# Substitutions in a minibinder against RecR

The target is the bacterial recombination protein RecR.

Target sequence: MPEALKRIIDMIHYLPGIGEKTAAKLAFFLLKANATYVSNFARALADLHEKVRECEVCHGMTDVEHPTCSICSDPRRDDTMICVVEDYLDMLSIDRTGVWRGRYHVLGGVISPIQGTTPDQLHYDSLFARILESPQVSEIILAMNPNIEGEATALYAIGHMPREVKISRLSKGLPHAGSIEYADEITLLSAFRGRG

Starting binder sequence: GRTIAERFDEASDFFKRVIEELRKNPGLFFSGNEERGEQYVELLLLAKVLGLITKEEIVESLREVMTEEQVERFLEKFRDFFESN

Backbone model:
Amino acid sequence: MPEALKRIIDMIHYLPGIGEKTAAKLAFFLLKANATYVSNFARALADLHEKVRECEVCHGMTDVEHPTCSICSDPRRDDTMICVVEDYLDMLSIDRTGVWRGRYHVLGGVISPIQGTTPDQLHYDSLFARILESPQVSEIILAMNPNIEGEATALYAIGHMPREVKISRLSKGLPHAGSIEYADEITLLSAFRGRG
Amino acid sequence: GRTIAERFDEASDFFKRVIEELRKNPGLFFSGNEERGEQYVELLLLAKVLGLITKEEIVESLREVMTEEQVERFLEKFRDFFESN
Repeated sequence: MPEALKRIIDMIHYLPGIGEKTAAKLAFFLLKANATYVSNFARALADLHEKVRECEVCHGMTDVEHPTCSICSDPRRDDTMICVVEDYLDMLSIDRTGVWRGRYHVLGGVISPIQGTTPDQLHYDSLFARILESPQVSEIILAMNPNIEGEATALYAIGHMPREVKISRLSKGLPHAGSIEYADEITLLSAFRGRG
Repeated sequence: GRTIAERFDEASDFFKRVIEELRKNPGLFFSGNEERGEQYVELLLLAKVLGLITKEEIVESLREVMTEEQVERFLEKFRDFFESN
């Protein structure tokens, strides 16, 4: 096998959720693809770290030229509600539905003793400062995944909330073992669609 | 409406019930599976971060399933975590 092809297969295989067979198929697709497409793809990959930055308000992703992301800068968004998520992909998944009209806060992960992630490594301090500096914020929706680390991450936010606000828990799927998330799923649909 | 303290208590009930079951039967998490042992350790450390259990209570629980040397290695491994929140 040519060295250059092997290198691309290995780089693709490094990606999470990609098996060796899939990596080889993707590499071979790129080998046979139009040269302009491949050149543009390589340039786009090289630009990621240089042209993408973290939003100063919500810690989602934004263009390097815009320190505040398009959602935080959108005056049509309801600035009384903040949806707190683990990561940016969760933010995108929720926003893609078109039913959420509020704003976001990205913690950047979950509390994980095994992975060595403590609360001070997550964007809790900026969340709490944002809530204090924004008296119009009246509701916080906790959209962490329904697993033990996600629950601990949500509970930490509840226990350290800097003032009284309405707190809701969002379930992104069927309830976890123990079924406590069933009512939260109904609450989620109601909150997102503005039906009371 | 409910206070933040009442919301925290309600939301933590699941977590508290899981901790109570683990304390009653710690061997169930260590018998035949080291991955379950790691899950038990993680649960205790998460509970400590949330203020639901003390370091001393964690050490006591670990002594039921570990030797003193293993407990000492655990405490050293997670030293920064115990002292960082």

Nothing here was measured: the structures and all effects on binding are a model's predictions.

## L46->I and L50->M

In binder helix 3, L46 rests on target I111, P113, I148 and A152, and L50 on target A152, L155 and Y156. What happens when they become isoleucine and methionine?

The modelled interaction gets much weaker than in the baseline, the best design so far, which remains the starting binder. The binder shifts, I46 loses target I111 and I148, and M50 loses A152. Leucine's shape probably fits this hydrophobic surface better, though either substitution could be responsible.

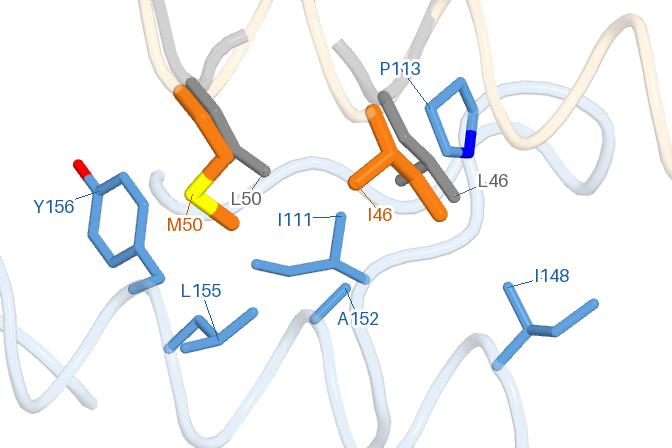
L46->I and L50->M near target I111, P113, I148, A152, L155 and Y156, with old side chains gray, new ones orange and target residues blue. Only one of the repeated predictions is pictured each time, with dashes for its possible hydrogen bonds; the text counts only contacts that most of the models share.

## F15->Y and F81->H

Binder F15, in helix 1, touches target I148, while F81, in helix 5, covers target P113, T117 and T118. How do more polar rings fare here?

The pair is predicted to be strongly deleterious and is dropped. In a shifted pose, Y15 moves to target L155. H81 keeps P113 and hydrogen-bonds to its backbone, but loses both threonines. The new bond may not repay the lost packing, although the substitutions cannot be judged separately.

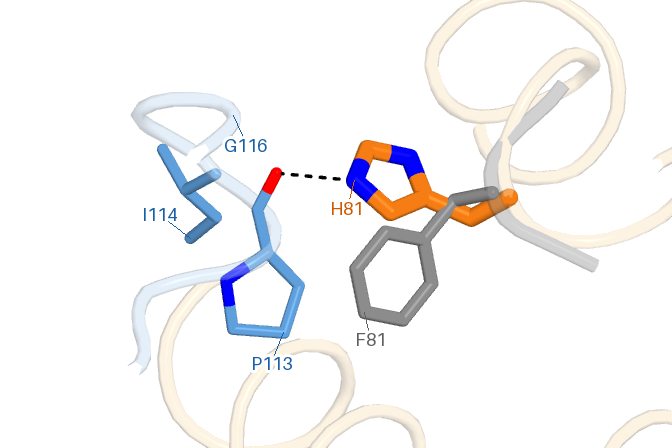
F81->H beside target P113, I114 and G116.

## L45->M and F81->Y

Binder L45, in helix 3, shares target P113 with F81, which also reaches T117 and T118. Would methionine and tyrosine serve better?

This variant is inferior by the score, so the baseline stands. The pose moves, yet M45 still meets target P113, and Y81 adds S112 and G116 to the old contacts. The contacts do not explain the decline: touching more residues need not mean fitting better.

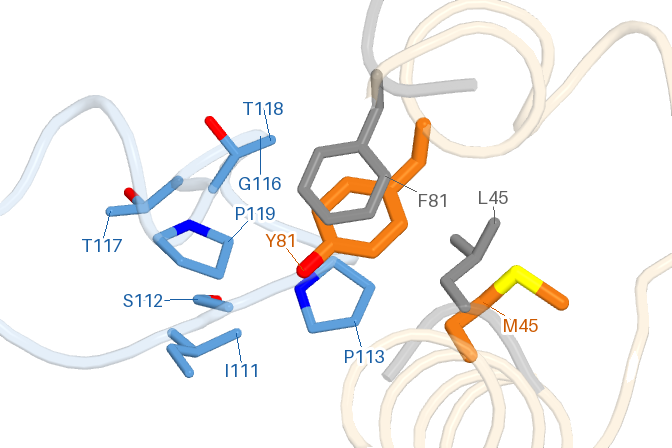
F81->Y and L45->M around target S112, P113, G116, T117 and T118.

## E42->L and S84->E

Binder E42, in helix 3, lies against target P113, I114 and E149, the last of which shares its negative charge. Binder S84, in helix 5, grazes target T118. What follows from leucine at 42 and glutamate at 84?

The modelled interaction weakens, and neither is kept. L42 retains only target P113, and E84 has no lasting partner. Removing the like charge also costs packing, which may outweigh any relief, but this pair cannot settle that.

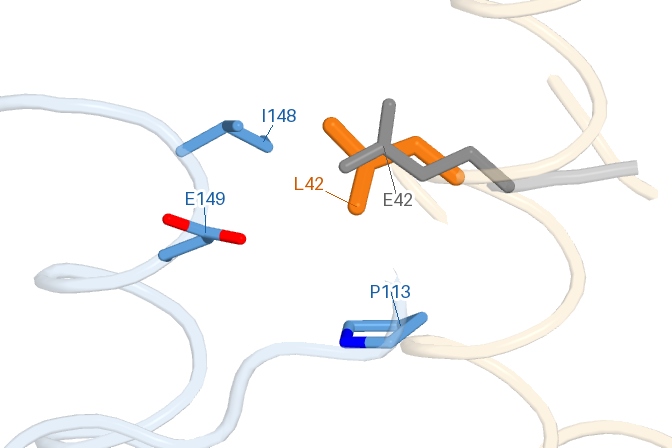
E42->L near target P113, I148 and E149.

## L28->K

Binder L28, in helix 2, makes no persistent contact with the target. Does a lysine there matter?

It is predicted to be beneficial, and K28 enters the baseline. The lysine stays clear of the target too, but the binder settles differently. Its I4 backbone gains a hydrogen bond to target E164, its V41 reaches target I114, and its F15 trades target I148 for A152. Binder E42 and F81 lose target P113 and T118, respectively. The benefit seems indirect, perhaps arising from how the helices sit together.

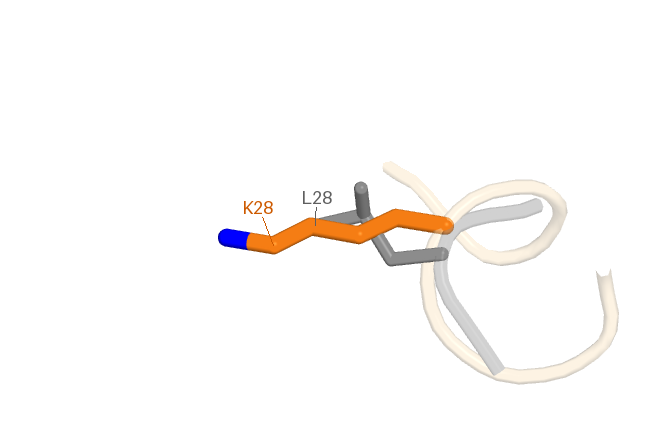
L28->K, with no target residue near enough to be drawn.

## E38->R

Binder E38, in helix 3, only brushes target I114. What does reversing its charge do?

The predicted effect is neutral, and E38 stays. R38 lies more fully against target I114, while the backbone bond from binder I4 to target E164 disappears. Arginine's long chain can cover a hydrophobic neighbor, but that brings no net gain here.

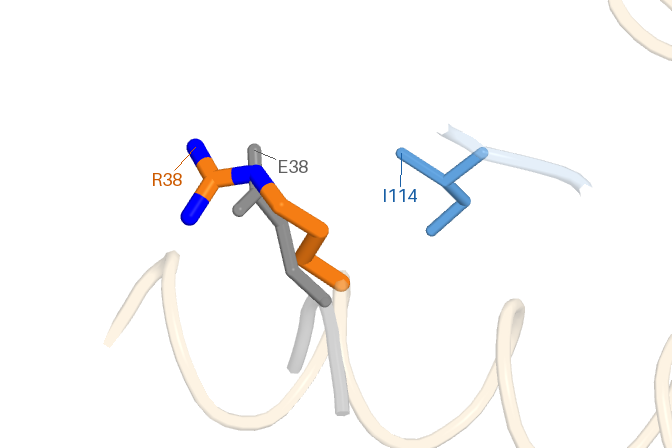
E38->R next to target I114.

## F14->E and E42->F

Binder F14, in helix 1, now has no steady partner. Binder E42 hydrogen-bonds to target S112 and the I114 backbone, and lies against I148 and E149. What if the two exchange residue types?

By the score, the variant is far inferior, and it is discarded. E14 scarcely reaches target I148. F42 rests on target P113 and I114 without either hydrogen bond, and in the altered pose binder V41 and L46 lose contacts. Phenylalanine cannot replace those bonds, a plausible cause, though E14 may contribute.

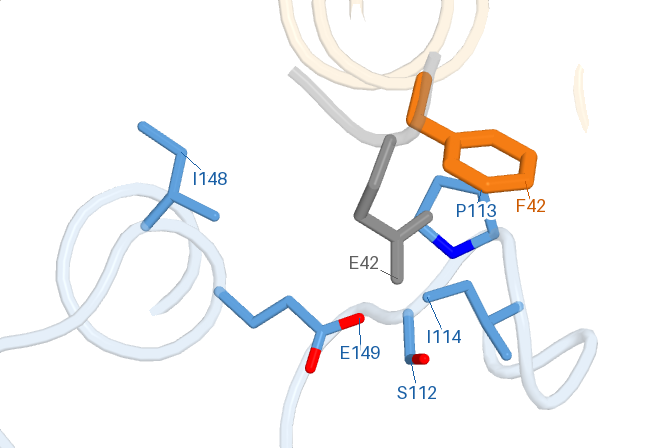
E42->F among target S112, P113, I114, I148 and E149.

## R7->H and V49->I

Binder R7, in helix 1, hydrogen-bonds to the backbone of target I167 and G196. Binder V49, in helix 3, touches target I111, P119 and Y156. How do histidine and isoleucine compare?

They leave the modelled interaction about as strong as before and are not adopted. H7 leans on target I167 without the bonds, and I49 keeps P119 and Y156 but loses I111. The arginine's bonds appear dispensable, unless opposing effects cancel.

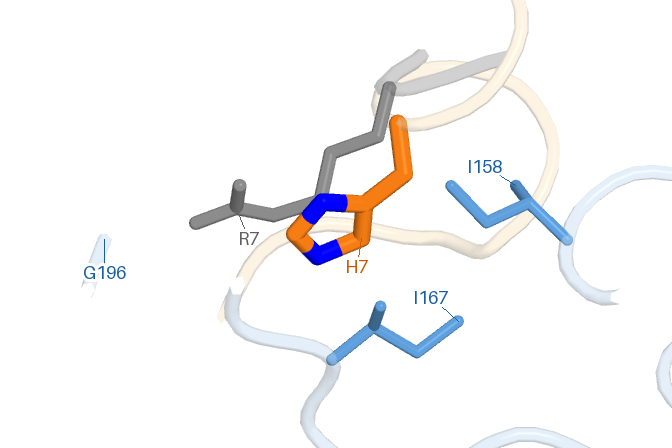
R7->H near target I158, I167 and G196.

## I4->N

Binder I4, in helix 1, contacts target I158, M161, E164 and I167, and its backbone bonds to E164. What comes of putting a small polar residue in its place?

The modelled interaction gets stronger, and N4 joins K28 in the baseline. As the pose adjusts, asparagine gives up target I158 and I167, keeps M161 and E164, and adds a hydrogen bond to the R163 backbone. Loops often leave backbone groups available, and an amide probably suits this one by pairing with them.

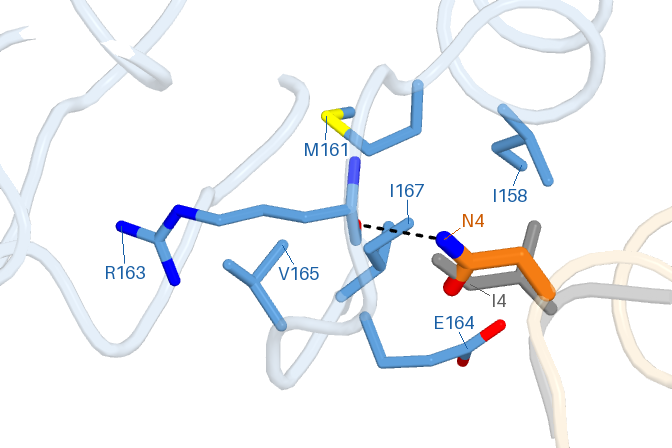
I4->N beside target I158, M161, R163, E164 and I167.

## E42->L

Binder E42 still bonds to target S112 and the I114 backbone, touches I148, and sits close to the negative E149. What does leucine do on its own?

This substitution is predicted to be deleterious, so glutamate remains. The binder moves, and L42 contacts target P113, I148 and E149 with neither hydrogen bond. All the variants tried at 42 are consistent with a polar side chain being worth more against this target loop than relief from the like charge.

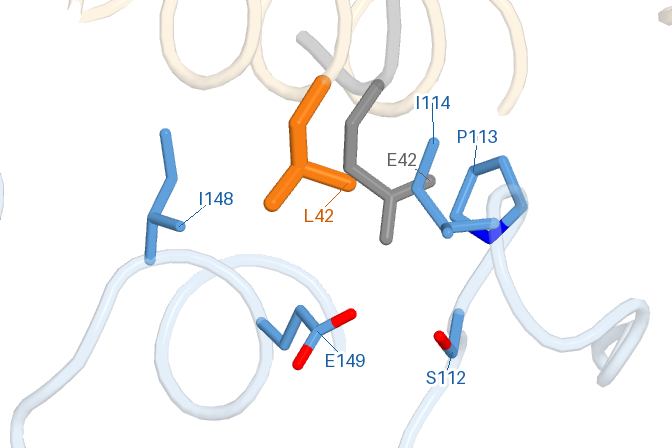
E42->L among target S112, P113, I114, I148 and E149.

## F14->L

In the current pose, binder F14 touches target L189. Does a smaller hydrophobic side chain make a difference?

The variant is level with the baseline by the score and is set aside. The pose shifts, L14 only skims target L188, and binder F15 loses a contact with target E151. The ring's contact seems to contribute little.

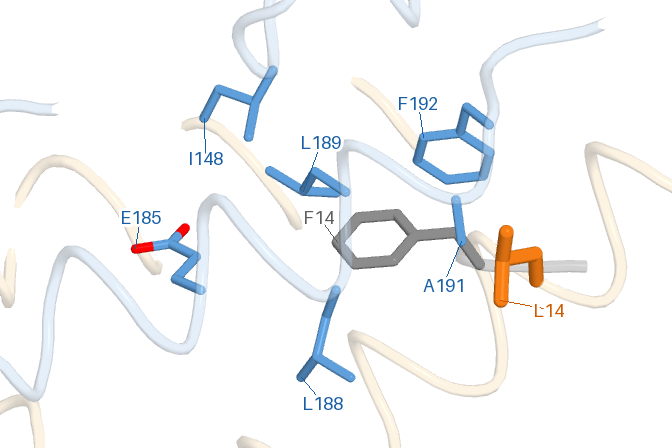
F14->L near target L188, L189 and F192.

## R7->L and A11->G

Binder R7 now rests on target I167 without its earlier hydrogen bonds, and A11, a turn further along helix 1, lightly touches target L155. What do leucine and glycine bring?

Together they are superior by the score, and both pass into the baseline. The contacts hardly change, with L7 on target I167 and G11 just reaching L155, so they do not explain the gain. Leucine may suit its nonpolar neighbor, or glycine may ease the helix's fit; neither is isolated.

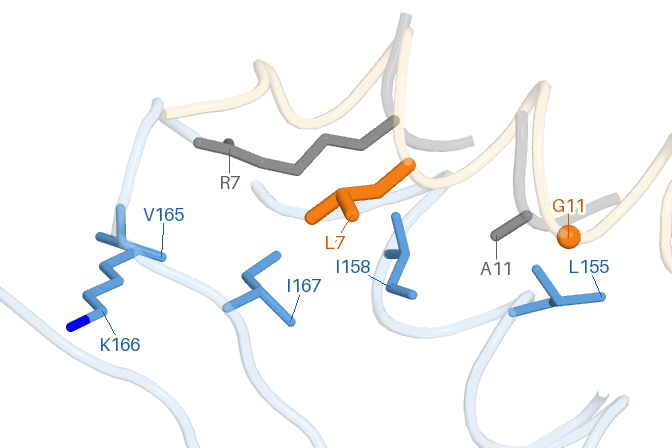
R7->L and A11->G near target L155, I158 and I167.

## R17->M and E38->P

Binder R17, in helix 1, has no stable target contact, and binder E38 grazes target I114. How does the design respond to methionine and proline?

Predicted binding is essentially unchanged, and the baseline holds. M17 finds target F192, while P38 remains just within reach of I114. Both positions look peripheral, although a gain from methionine could mask a cost from proline, which often strains helices.

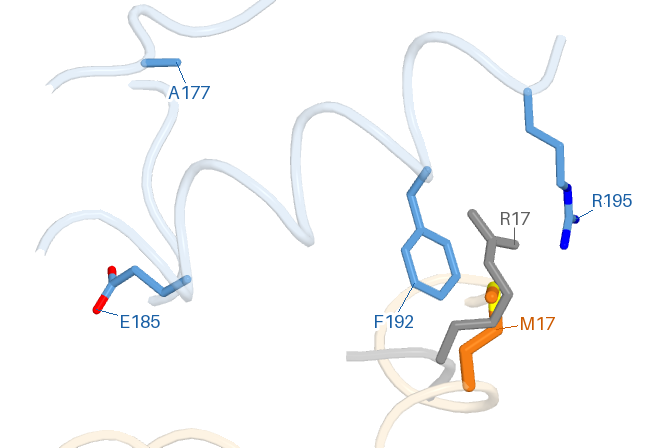
R17->M near target A177, E185, F192 and R195.

## L50->M

Binder L50 sits on target A152, L155 and Y156. What happens when methionine replaces it with L46 left intact?

The modelled interaction gets weaker, and L50 is retained. M50 touches the same residues, so the partners alone do not account for the loss. Branched leucine may fill the space along this target helix more snugly than flexible methionine. This substitution may therefore explain part of the earlier decline alongside L46->I.

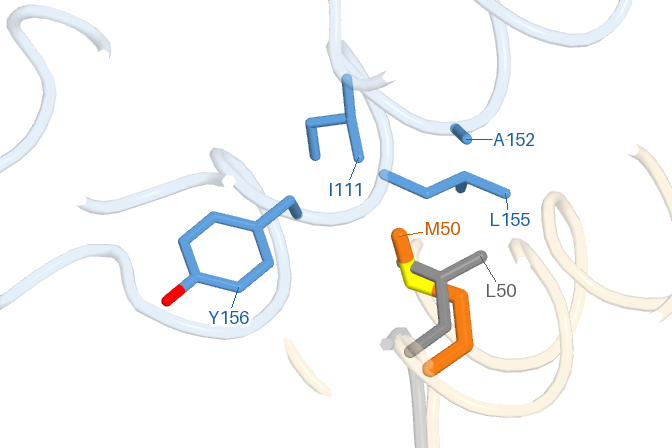
L50->M against target A152, L155 and Y156.

## E10->D

Binder E10, in helix 1, holds no regular contact with the target. Does shortening it while keeping its charge have an effect?

The substitution is predicted to be neutral and is not carried forward. D10 also lacks a partner, though binder F14 picks up target F192. Side-chain length probably matters little this far from the main contacts.

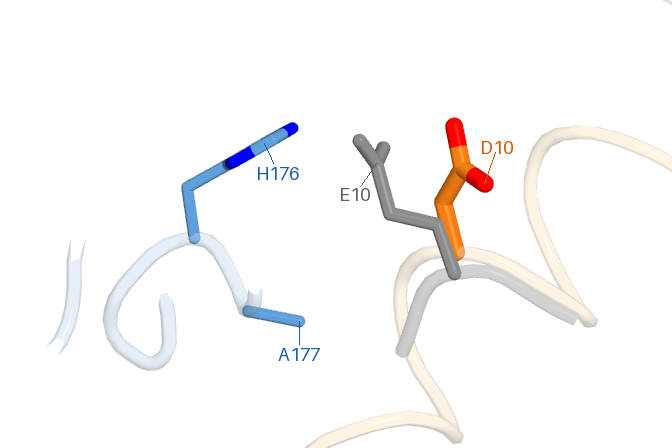
E10->D with target H176 and A177.

## E38->R

Binder E38 still makes only glancing contact with target I114. How does arginine fare with N4, L7 and G11 in place?

Once more the score barely moves, and glutamate stays. R38 again lies on target I114. With glutamate, arginine and proline all giving similar results, this position appears to tolerate varied chemistry.

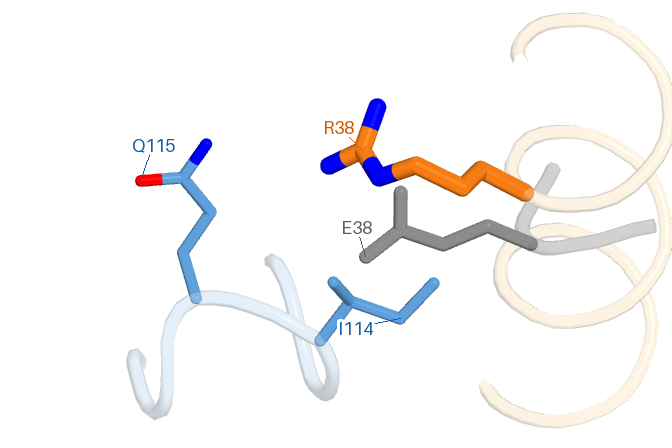
E38->R beside target I114 and Q115.

## L7->Y

Binder L7 leans on target I167. What does a larger, aromatic side chain do there?

The modelled interaction is about the same, so L7 is kept. Y7 reaches target I158 as well as I167, and binder R17 gains target I180. The site seems to accept different shapes without rewarding extra bulk.

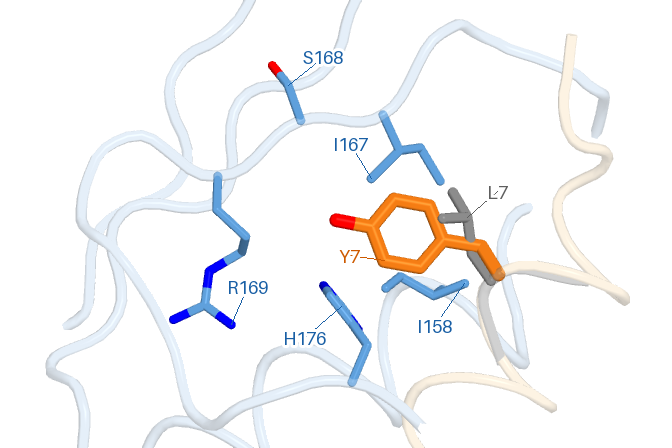
L7->Y near target I158, I167 and R169.

## The final design

The best design overall carries I4->N, R7->L, A11->G and L28->K. By the score it is far superior to the starting binder, and its interface is predicted with confidence.

Final binder sequence: GRTNAELFDEGSDFFKRVIEELRKNPGKFFSGNEERGEQYVELLLLAKVLGLITKEEIVESLREVMTEEQVERFLEKFRDFFESN

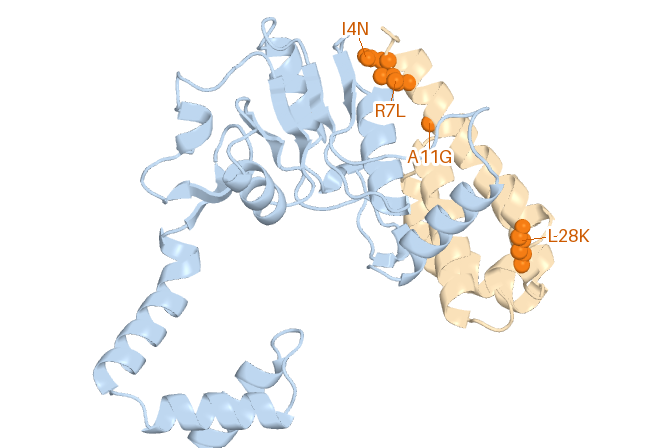
The final complex, with the target pale blue, the binder pale orange and the side chains that differ from the start as orange spheres.

## What RecR wants from a binder

The predictions favor a hydrophobic face on binder helix 3, with L43, L45, L46, V49 and L50 covering target I111, P113, P119, I148, A152, L155 and Y156. Leucine is preferred to methionine at 50; the support for L45 and L46 comes only from paired substitutions. Around this face, binder F8 meets target L155 and G159, binder V41 and F78 meet target I114, and binder F81 meets target P113.

They also favor polar side chains where target loops offer hydrogen bonds: binder E42 for target S112 and the I114 backbone, and binder N4 for the target R163 backbone. Leucine or tyrosine serves at binder position 7, against target I167, with G11 present in both cases. Binder K28 is favored despite lying outside the interface.

The predictions argue against a hydrophobic residue at binder position 42, even with target E149 nearby, and, less certainly, against more polar rings at 81. Extra contacts from binder positions 7, 17 and 38 bring no clear predicted gain, so fit and hydrogen bonding look like better guides than added contact alone.